# Mutations in a minibinder against flagellar protein FliL

A tyrosine on one helix of FliL, a flagellar protein from Burkholderiales, presents its aromatic ring at a site lined with acidic and hydrophobic side chains. A 78-residue minibinder is modelled against this site. No assay stands behind what follows: the structures are predicted, and every outcome is calculated from them.

Target sequence, possibly one domain of the protein: MSAATAQSDSNRSAWTVILAGAALIATLAMGTWGWQKYAHPPEELVRPAPIYLSIDKIESKMSDGSVLAFKFGLQLKDPKDQQVLGPYAPAFRSMVANLTTELTYQDLSGPDSMTEMGGYIEYTLNDYLTQQGLPQRINGVLFEDWLLLM

Starting binder: MSEEERRQVEEIARGLSPEHAAAVRELARRAALVGLNMRGFLFGFRVRLRRGPLSQEEVAELIAEFRRNVEAAERALA

Predicted starting complex, target first:
């Protein structure tokens, strides 16, 4: 007699193994899908590339006669803010230049001085934007050149 | 708000009238809640104080500027 009878018994065992394998694969697929869902960062955790409004170089003689020369960019949230704030660049430059005339070498010689000055610029310009009734915000300052001479 | 910033805010507040000190402490607490860093306020205050004792009017102006920044940050978060 043909081997079909033996294969029929083997097919019962093989069918059980196939169902167990399919269940395992389905379990792994559901686990992978759940892992992928939880492992993906929320879209709000992905930070967009920074947008900068570049401000022309400032060369300033400070209150103690020291010289500060620098160029900086204003970090903005999105490109529409750049279009709105771009026309204000001369006012921003003038305000920052005026700030620097009031400083001394000692104010800027510390290890964190660029970070502190960046925070001061951001703070001062955001106050100006508030006073102008503008909702746009400066989110940081990046210095491109920084030269402090006594 | 860092521990250093907290210490500097408190140092400033101790040198002010009770009314101005209360305002500075309240604004610093609100700034921390909205994630506004303190660098601008602390730097501006330090620069002005280096030139000598601040008048009550000068302190009030610095506090008013700080208040505007905090309120703007709160509006942006709402």
């Amino acid at each position: 007699m043909s081997a079909a009878t033996a294969q029929s018994d083997s097919n019962r065992s093989a069918w059980t193994v196939i169902l167990a394998g399919a269940a395992l694969i389905a379990t792994l697929a559901m686990g992978t899908w759940g892992w992928q869902k939880y492992a993906h960062p929320p879209e709000e955790l992905v930070r967009p590339a920074p947008i900068y409004l570049s401000i022309d170089k400032i060369e300033s003689k400070m209150s103690d006669g020291s010289v500060l020369a620098f160029k900086f960019g204003l970090q903005l949230k999105d490109p529409k803010d750049q279009q709105v704030l771009g026309p204000y660049a001369p006012a921003f430059r003038s305000m920052v230049a005026n700030l620097t005339t009031e400083l001394t070498y000692q104010d800027l010689s510390g290890p964190d001085s660029m970070t502190e000055m960046g925070g001061y610029i951001e703070y001062t310009l955001n106050d100006y934007l508030t006073q102008q009734g503008l909702p746009q915000r400066i989110n940081g300052v990046l210095f491109e050149d920084w030269l402090l001479l006594m | 708000m860092s521990e250093e910033e907290r210490r500097q805010v408190e140092e400033i507040a101790r040198g002010l009238s009770p009314e101005h000190a209360a305002a500075v402490r309240e604004l610093a607490r609100r700034a921390a809640l909205v994630g506004l860093n303190m660098r601008g306020f602390l730097f501006g205050f330090r620069v002005r104080l280096r030139r000598g004792p601040l008048s009550q009017e000068e302190v009030a102006e610095l506090i008013a500027e700080f208040r505007r920044n905090v309120e703007a940050a709160e509006r942006a978060l709402a």

The tyrosine is target Y123, which the binder meets with F41 on helix 3 and with E65, F66 and N69 on helix 4. Helix 3 also lies against target L103, M117 and Y120, and its arginines pair with target E102, D107 and E116. Each step mutates the binder in the best design so far and is compared with that design.

## Step 1. N69L

Binder N69, on helix 4, rests against target Y123. With leucine in its place, computed binding goes down sharply, and the starting design is retained.

L69 finds no stable partner, the binder shifts on the target, and the backbone hydrogen bond from binder F66 to Y123 is lost. Binder R39 also leaves target T115 for D112 and E116. The penalty may reflect this rearrangement more than the leucine's own chemistry.

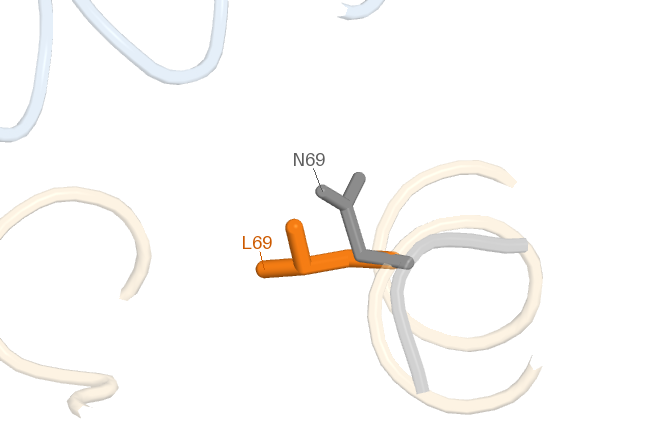
N69L, with the old binder laid onto the new pose, the old side chain gray and the new one orange; target residues, blue in the close-ups, are too distant to be drawn here. These views use one predicted model apiece and draw its polar contacts as dashes; the discussion ignores those that don't recur across predictions.

## Step 2. L62W

Tryptophan replaces L62, a helix 4 residue that only grazes target Y123. The ranking is essentially unchanged, and the mutation is not kept.

Despite its size, W62 makes no lasting contact with the target. Contacts elsewhere are traded, including the loss of the F66 hydrogen bond, with no net effect. The extra aromatic surface apparently goes unused.

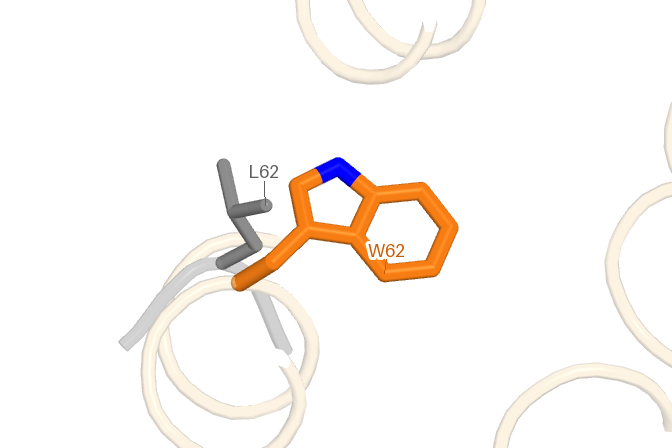
L62W, with no target residue near enough to be drawn.

## Step 3. R46Y

On helix 3, R46 forms a salt bridge with target E116. Changing it to tyrosine is computed to be unfavorable, so the arginine stays.

Y46 has no persistent target contact. A neutral ring cannot replace the attraction between a guanidinium group and a carboxylate, and the missing bridge is the likely cost.

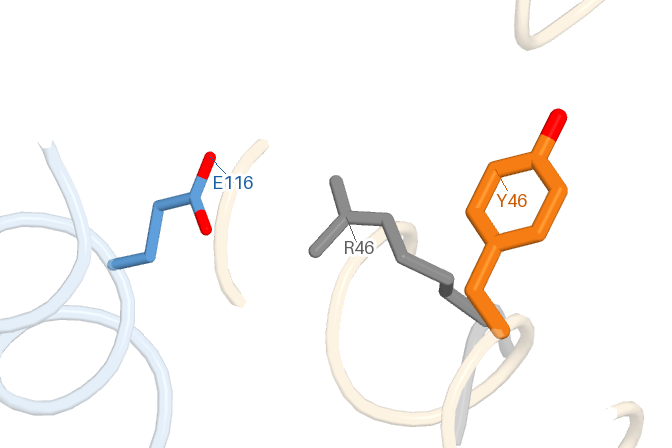
R46Y beside target E116.

## Step 4. F41L

Leucine takes the place of F41, whose ring lies against target Y123 from helix 3. The variant ranks lower and is set aside.

L41 still reaches Y123, and binder R39 gains salt bridges to target D112 and E116, while binder E65 loses its packing against target D127. Leucine preserves hydrophobicity but offers a smaller, nonplanar surface, which probably fits the tyrosine less well.

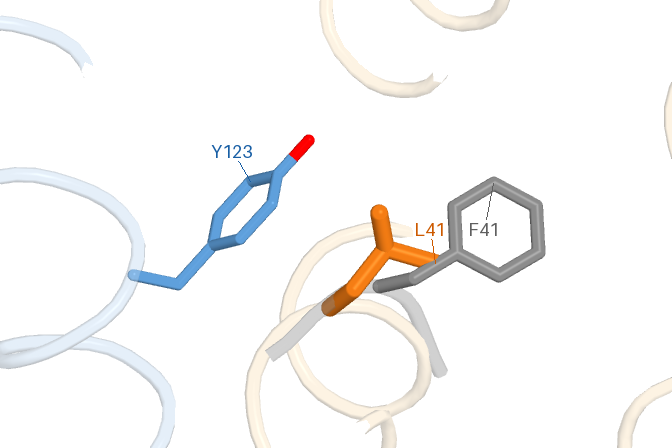
F41L beside target Y123.

## Step 5. A72E

A72, on helix 4, sits at the margin of the site and lightly brushes target T130 and R137. Glutamate here is disfavored by the calculation and is not adopted.

E72 does lie against R137 and forms a salt bridge with it, so the contacts do not explain the result. An exposed ion pair with a loop residue may simply repay too little of the cost of desolvating and ordering both side chains.

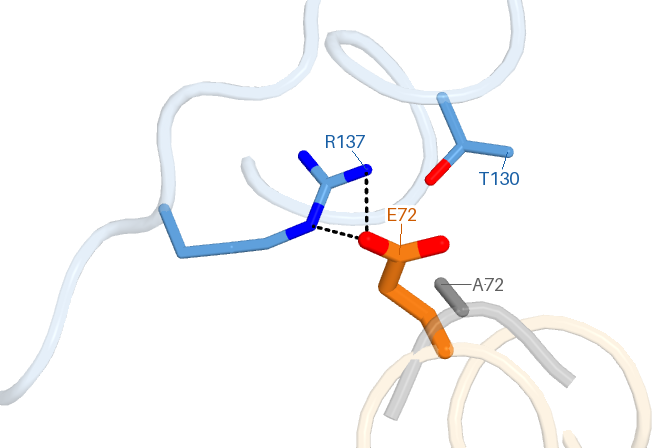
A72E with target T130 and R137.

## Step 6. R46T

R46, the helix 3 partner of target E116, now becomes threonine. This design ranks far worse, leaving the starting design in place.

T46 does not engage the target, and binder F43 loses contact with target M117, although binder V47 gains one with D107. Both tyrosine and threonine give up the salt bridge, which suggests that this position needs a long, positively charged side chain.

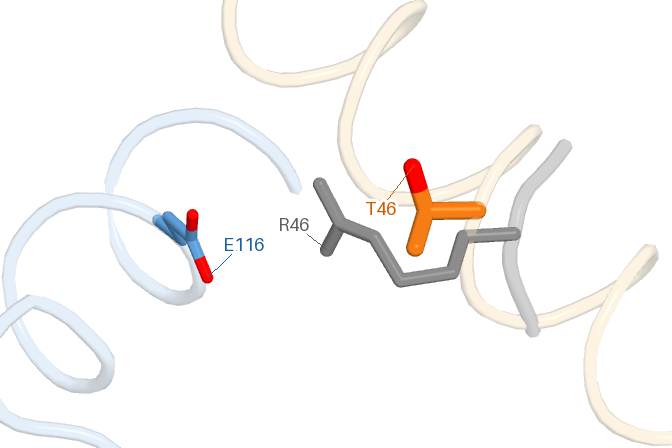
R46T beside target E116.

## Step 7. N69Q

Glutamine lengthens N69, which contacts target Y123, by one methylene while keeping its amide. Computed binding goes down, and asparagine is retained.

Q69 hydrogen-bonds to the backbone of Y123 and lies against Y123, N126 and D127. Binder R68 also reaches target Q131. On helix 3, however, F43 loses target M117. The richer local contacts do not account for the decline, and their number is evidently a poor guide here.

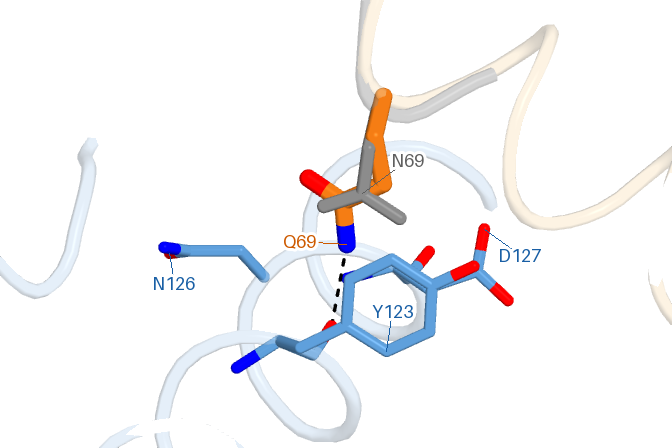
N69Q with target Y123, N126 and D127.

## Step 8. E65D

E65, on helix 4, lies across target Y123 and D127, placing its negative charge near that of D127. Shortening it to aspartate is computed to be strongly unfavorable, and the mutation is dropped.

D65 only skims Y123, no longer packs against D127, and the neighboring F66 hydrogen bond disappears. Aspartate keeps the charge while giving up reach, so side-chain length appears to matter.

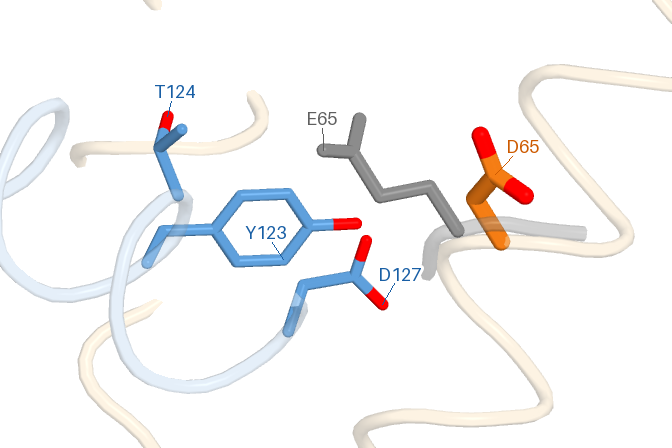
E65D with target Y123, T124 and D127.

## Step 9. R39V

Valine is substituted for R39, which leans on target T115 from helix 3. The variant ranks higher and becomes the best design so far.

V39 settles against target E116 and G119, while binder F43 loses contact with M117. Glycine leaves an open patch on a helix surface, which a compact hydrophobic side chain can cover. Valine may also be easier to hold in place than an arginine that changed partners in several earlier models.

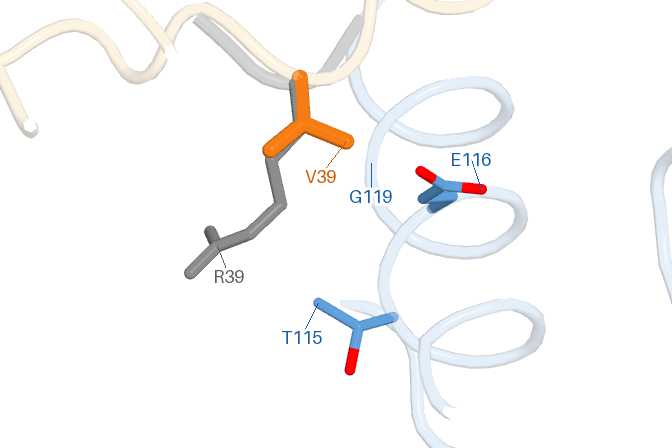
R39V with target T115, E116 and G119.

## Step 10. F66V

In the design carrying V39, helix 4 residue F66, which makes a backbone hydrogen bond to target Y123, is changed to valine. Computed binding falls steeply, so F66 remains.

The binder moves, V66 keeps only a glancing contact with Y123, and binder E65 loses its contact with that ring. A new hydrogen bond from binder N69 to target D127 does not compensate. Since valine has the same backbone atoms, the phenyl ring probably serves to hold helix 4 in position.

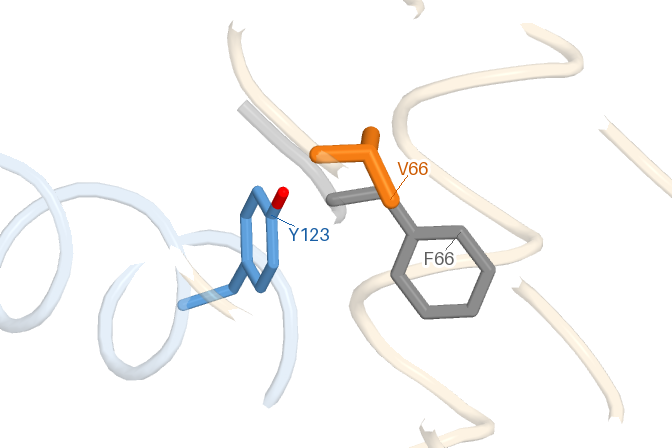
F66V beside target Y123.

## Step 11. R48L

R48 lies on helix 3 and has no stable contact with the target. Its replacement by leucine is heavily disfavored by the calculation and is discarded.

L48 makes no lasting contact either, yet the binder sits differently on the target. Direct contacts offer no explanation. The arginine might support the binder's own structure or add long-range attraction to this acidic surface.

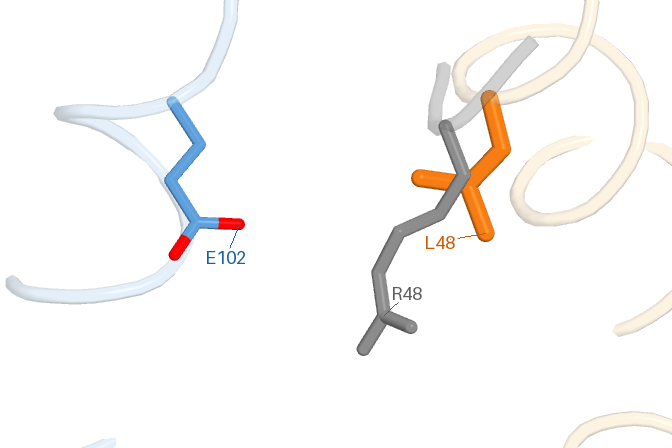
R48L near target E102.

## Step 12. V47A

V47, on helix 3, contacts L103 in a target loop. Trimming it to alanine is computed to be favorable, and A47 joins V39 in the best design so far.

A47 is only in light contact with target L103 and D107, but binder F43 regains M117. The smaller residue may let the nearby phenyl ring seat better, which would make the benefit indirect.

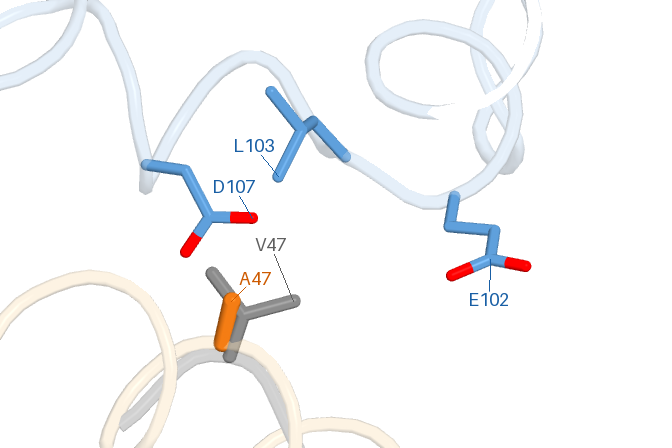
V47A with target E102, L103 and D107.

## Step 13. F41G

Glycine removes the whole side chain of F41, the helix 3 ring against target Y123. The design ranks much lower and is not carried forward.

G41 scarcely reaches the tyrosine. Further along the helix, binder R50 loses its packing against target Q106 and D107, and R51 loses its salt bridge to target E102, which R48 takes up. Together with the milder penalty for leucine, this suggests a need for a large ring, though glycine may also loosen the helix.

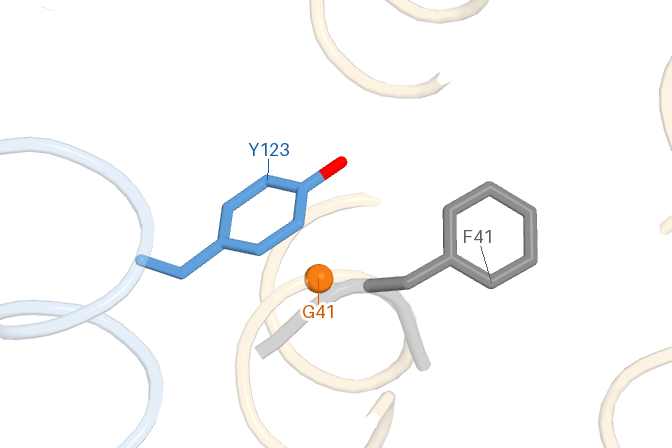
F41G beside target Y123.

## Step 14. R51Y

R51, on helix 3, lies against target E102 and forms a salt bridge with it. With tyrosine at this position, computed binding goes down substantially, and the arginine is kept.

Y51 stays against E102 and hydrogen-bonds to its backbone, but cannot pair with its charge. As at position 46, the ionic interaction seems to be what matters.

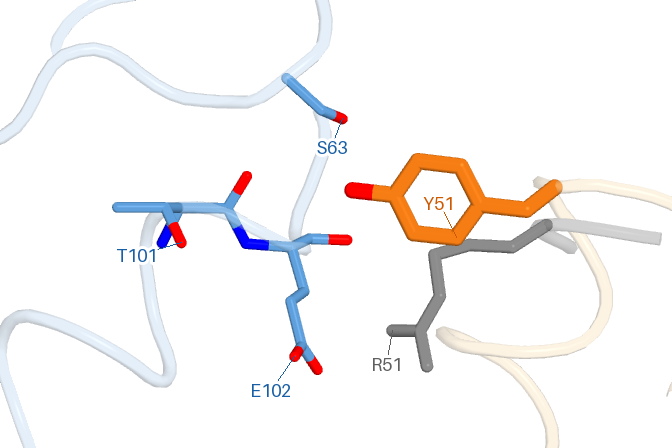
R51Y with target S63, T101 and E102.

## Step 15. E65Q

E65 packs against target Y123 and D127, with its carboxylate close to the aspartate's. Its amide counterpart, glutamine, is favored by the calculation. The best design so far now carries V39, A47 and Q65.

Q65 retains both packing contacts without the negative charge. Relief of repulsion is the likely gain. The result fits E65D as well: that mutation kept the charge and lost the length, whereas glutamine does the reverse.

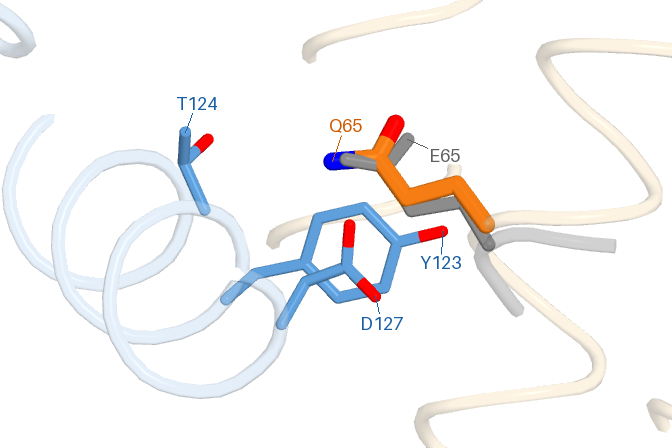
E65Q with target Y123, T124 and D127.

## Step 16. A47T

A47, the helix 3 residue that brushes target L103 and D107, is enlarged to threonine. Computed binding holds about level, and alanine stays.

T47 packs more fully against both residues, while binder F43 loses target D107 and L108, and binder R50 loses its packing against D107. Gains and losses may cancel. Threonine is close to valine in size, so bulk alone is unlikely to explain step 12; its hydroxyl may suit the nearby aspartate better than a methyl does.

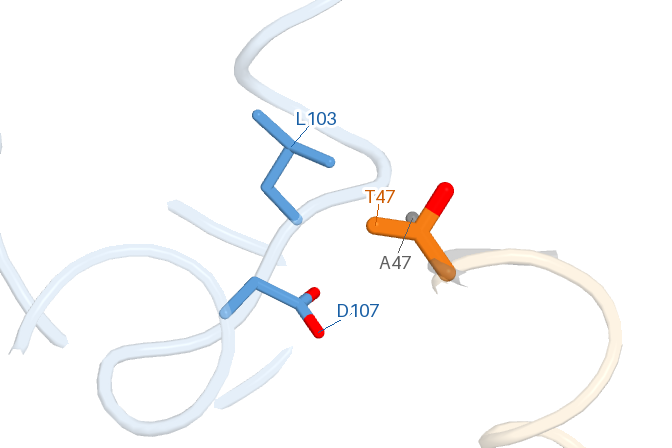
A47T with target L103 and D107.

## Step 17. N69L

Leucine again replaces N69, the helix 4 neighbor of target Y123, this time alongside V39, A47 and Q65. The design ranks about the same, and N69 is retained.

L69 now lies against target Y123, N126 and D127. Binder Q65 gains a hydrogen bond to D127, while F43 loses M117. The same mutation displaced the binder in step 1, so its effect depends on the background. The intervening mutations may steady the pose, but none can be singled out.

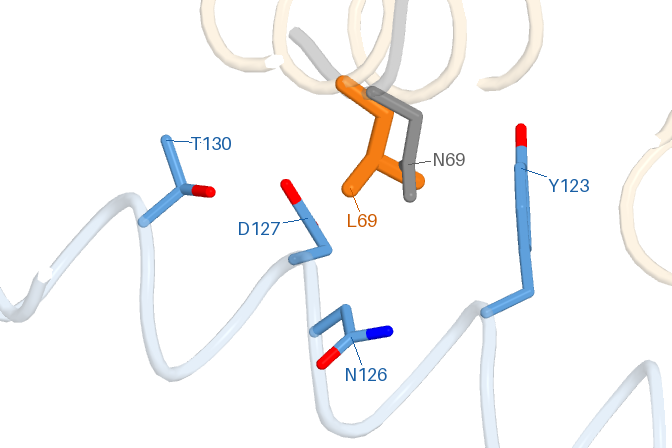
N69L with target Y123, N126, D127 and T130.

## The resulting design

The best design overall comes from step 15 and carries R39V, V47A and E65Q. It ranks far higher than the starting design, and its interface is predicted with confidence.

Final binder: MSEEERRQVEEIARGLSPEHAAAVRELARRAALVGLNMVGFLFGFRARLRRGPLSQEEVAELIAQFRRNVEAAERALA

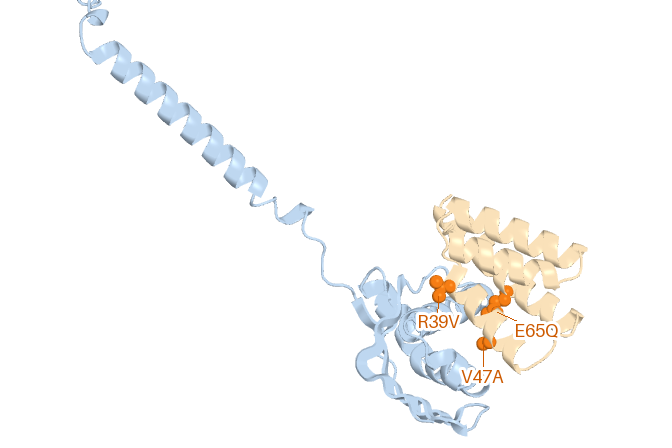
The whole final complex, with the target pale blue, the binder pale orange and the side chains that differ from the start shown as orange spheres.

## What the target wants

Around target Y123, the predictions favor phenylalanine at binder positions 41 and 66 and a neutral side chain of glutamine's length at 65, next to target D127. Neither substitute improves on asparagine at 69. Binder F43, never mutated, covers a patch formed by target L103, D107, L108, E116, M117 and Y120. Nearby, the calculation prefers compact residues: valine at 39, against target E116 and G119, and alanine or threonine at 47.

The acidic residues of the site call for positive partners. The predictions favor arginine at 46 for target E116 and at 51 for E102, and also at 48 despite its lack of a stable contact. Binder R50 and R68 bridge to target D107 and D127, although neither was tested.

The predictions argue against shrinking the rings near Y123, neutralizing R46, R48 or R51, and placing an acid beside D127. Added contacts at 69 and 72 bring no computed gain, whereas each retained mutation makes a side chain smaller or removes a charge.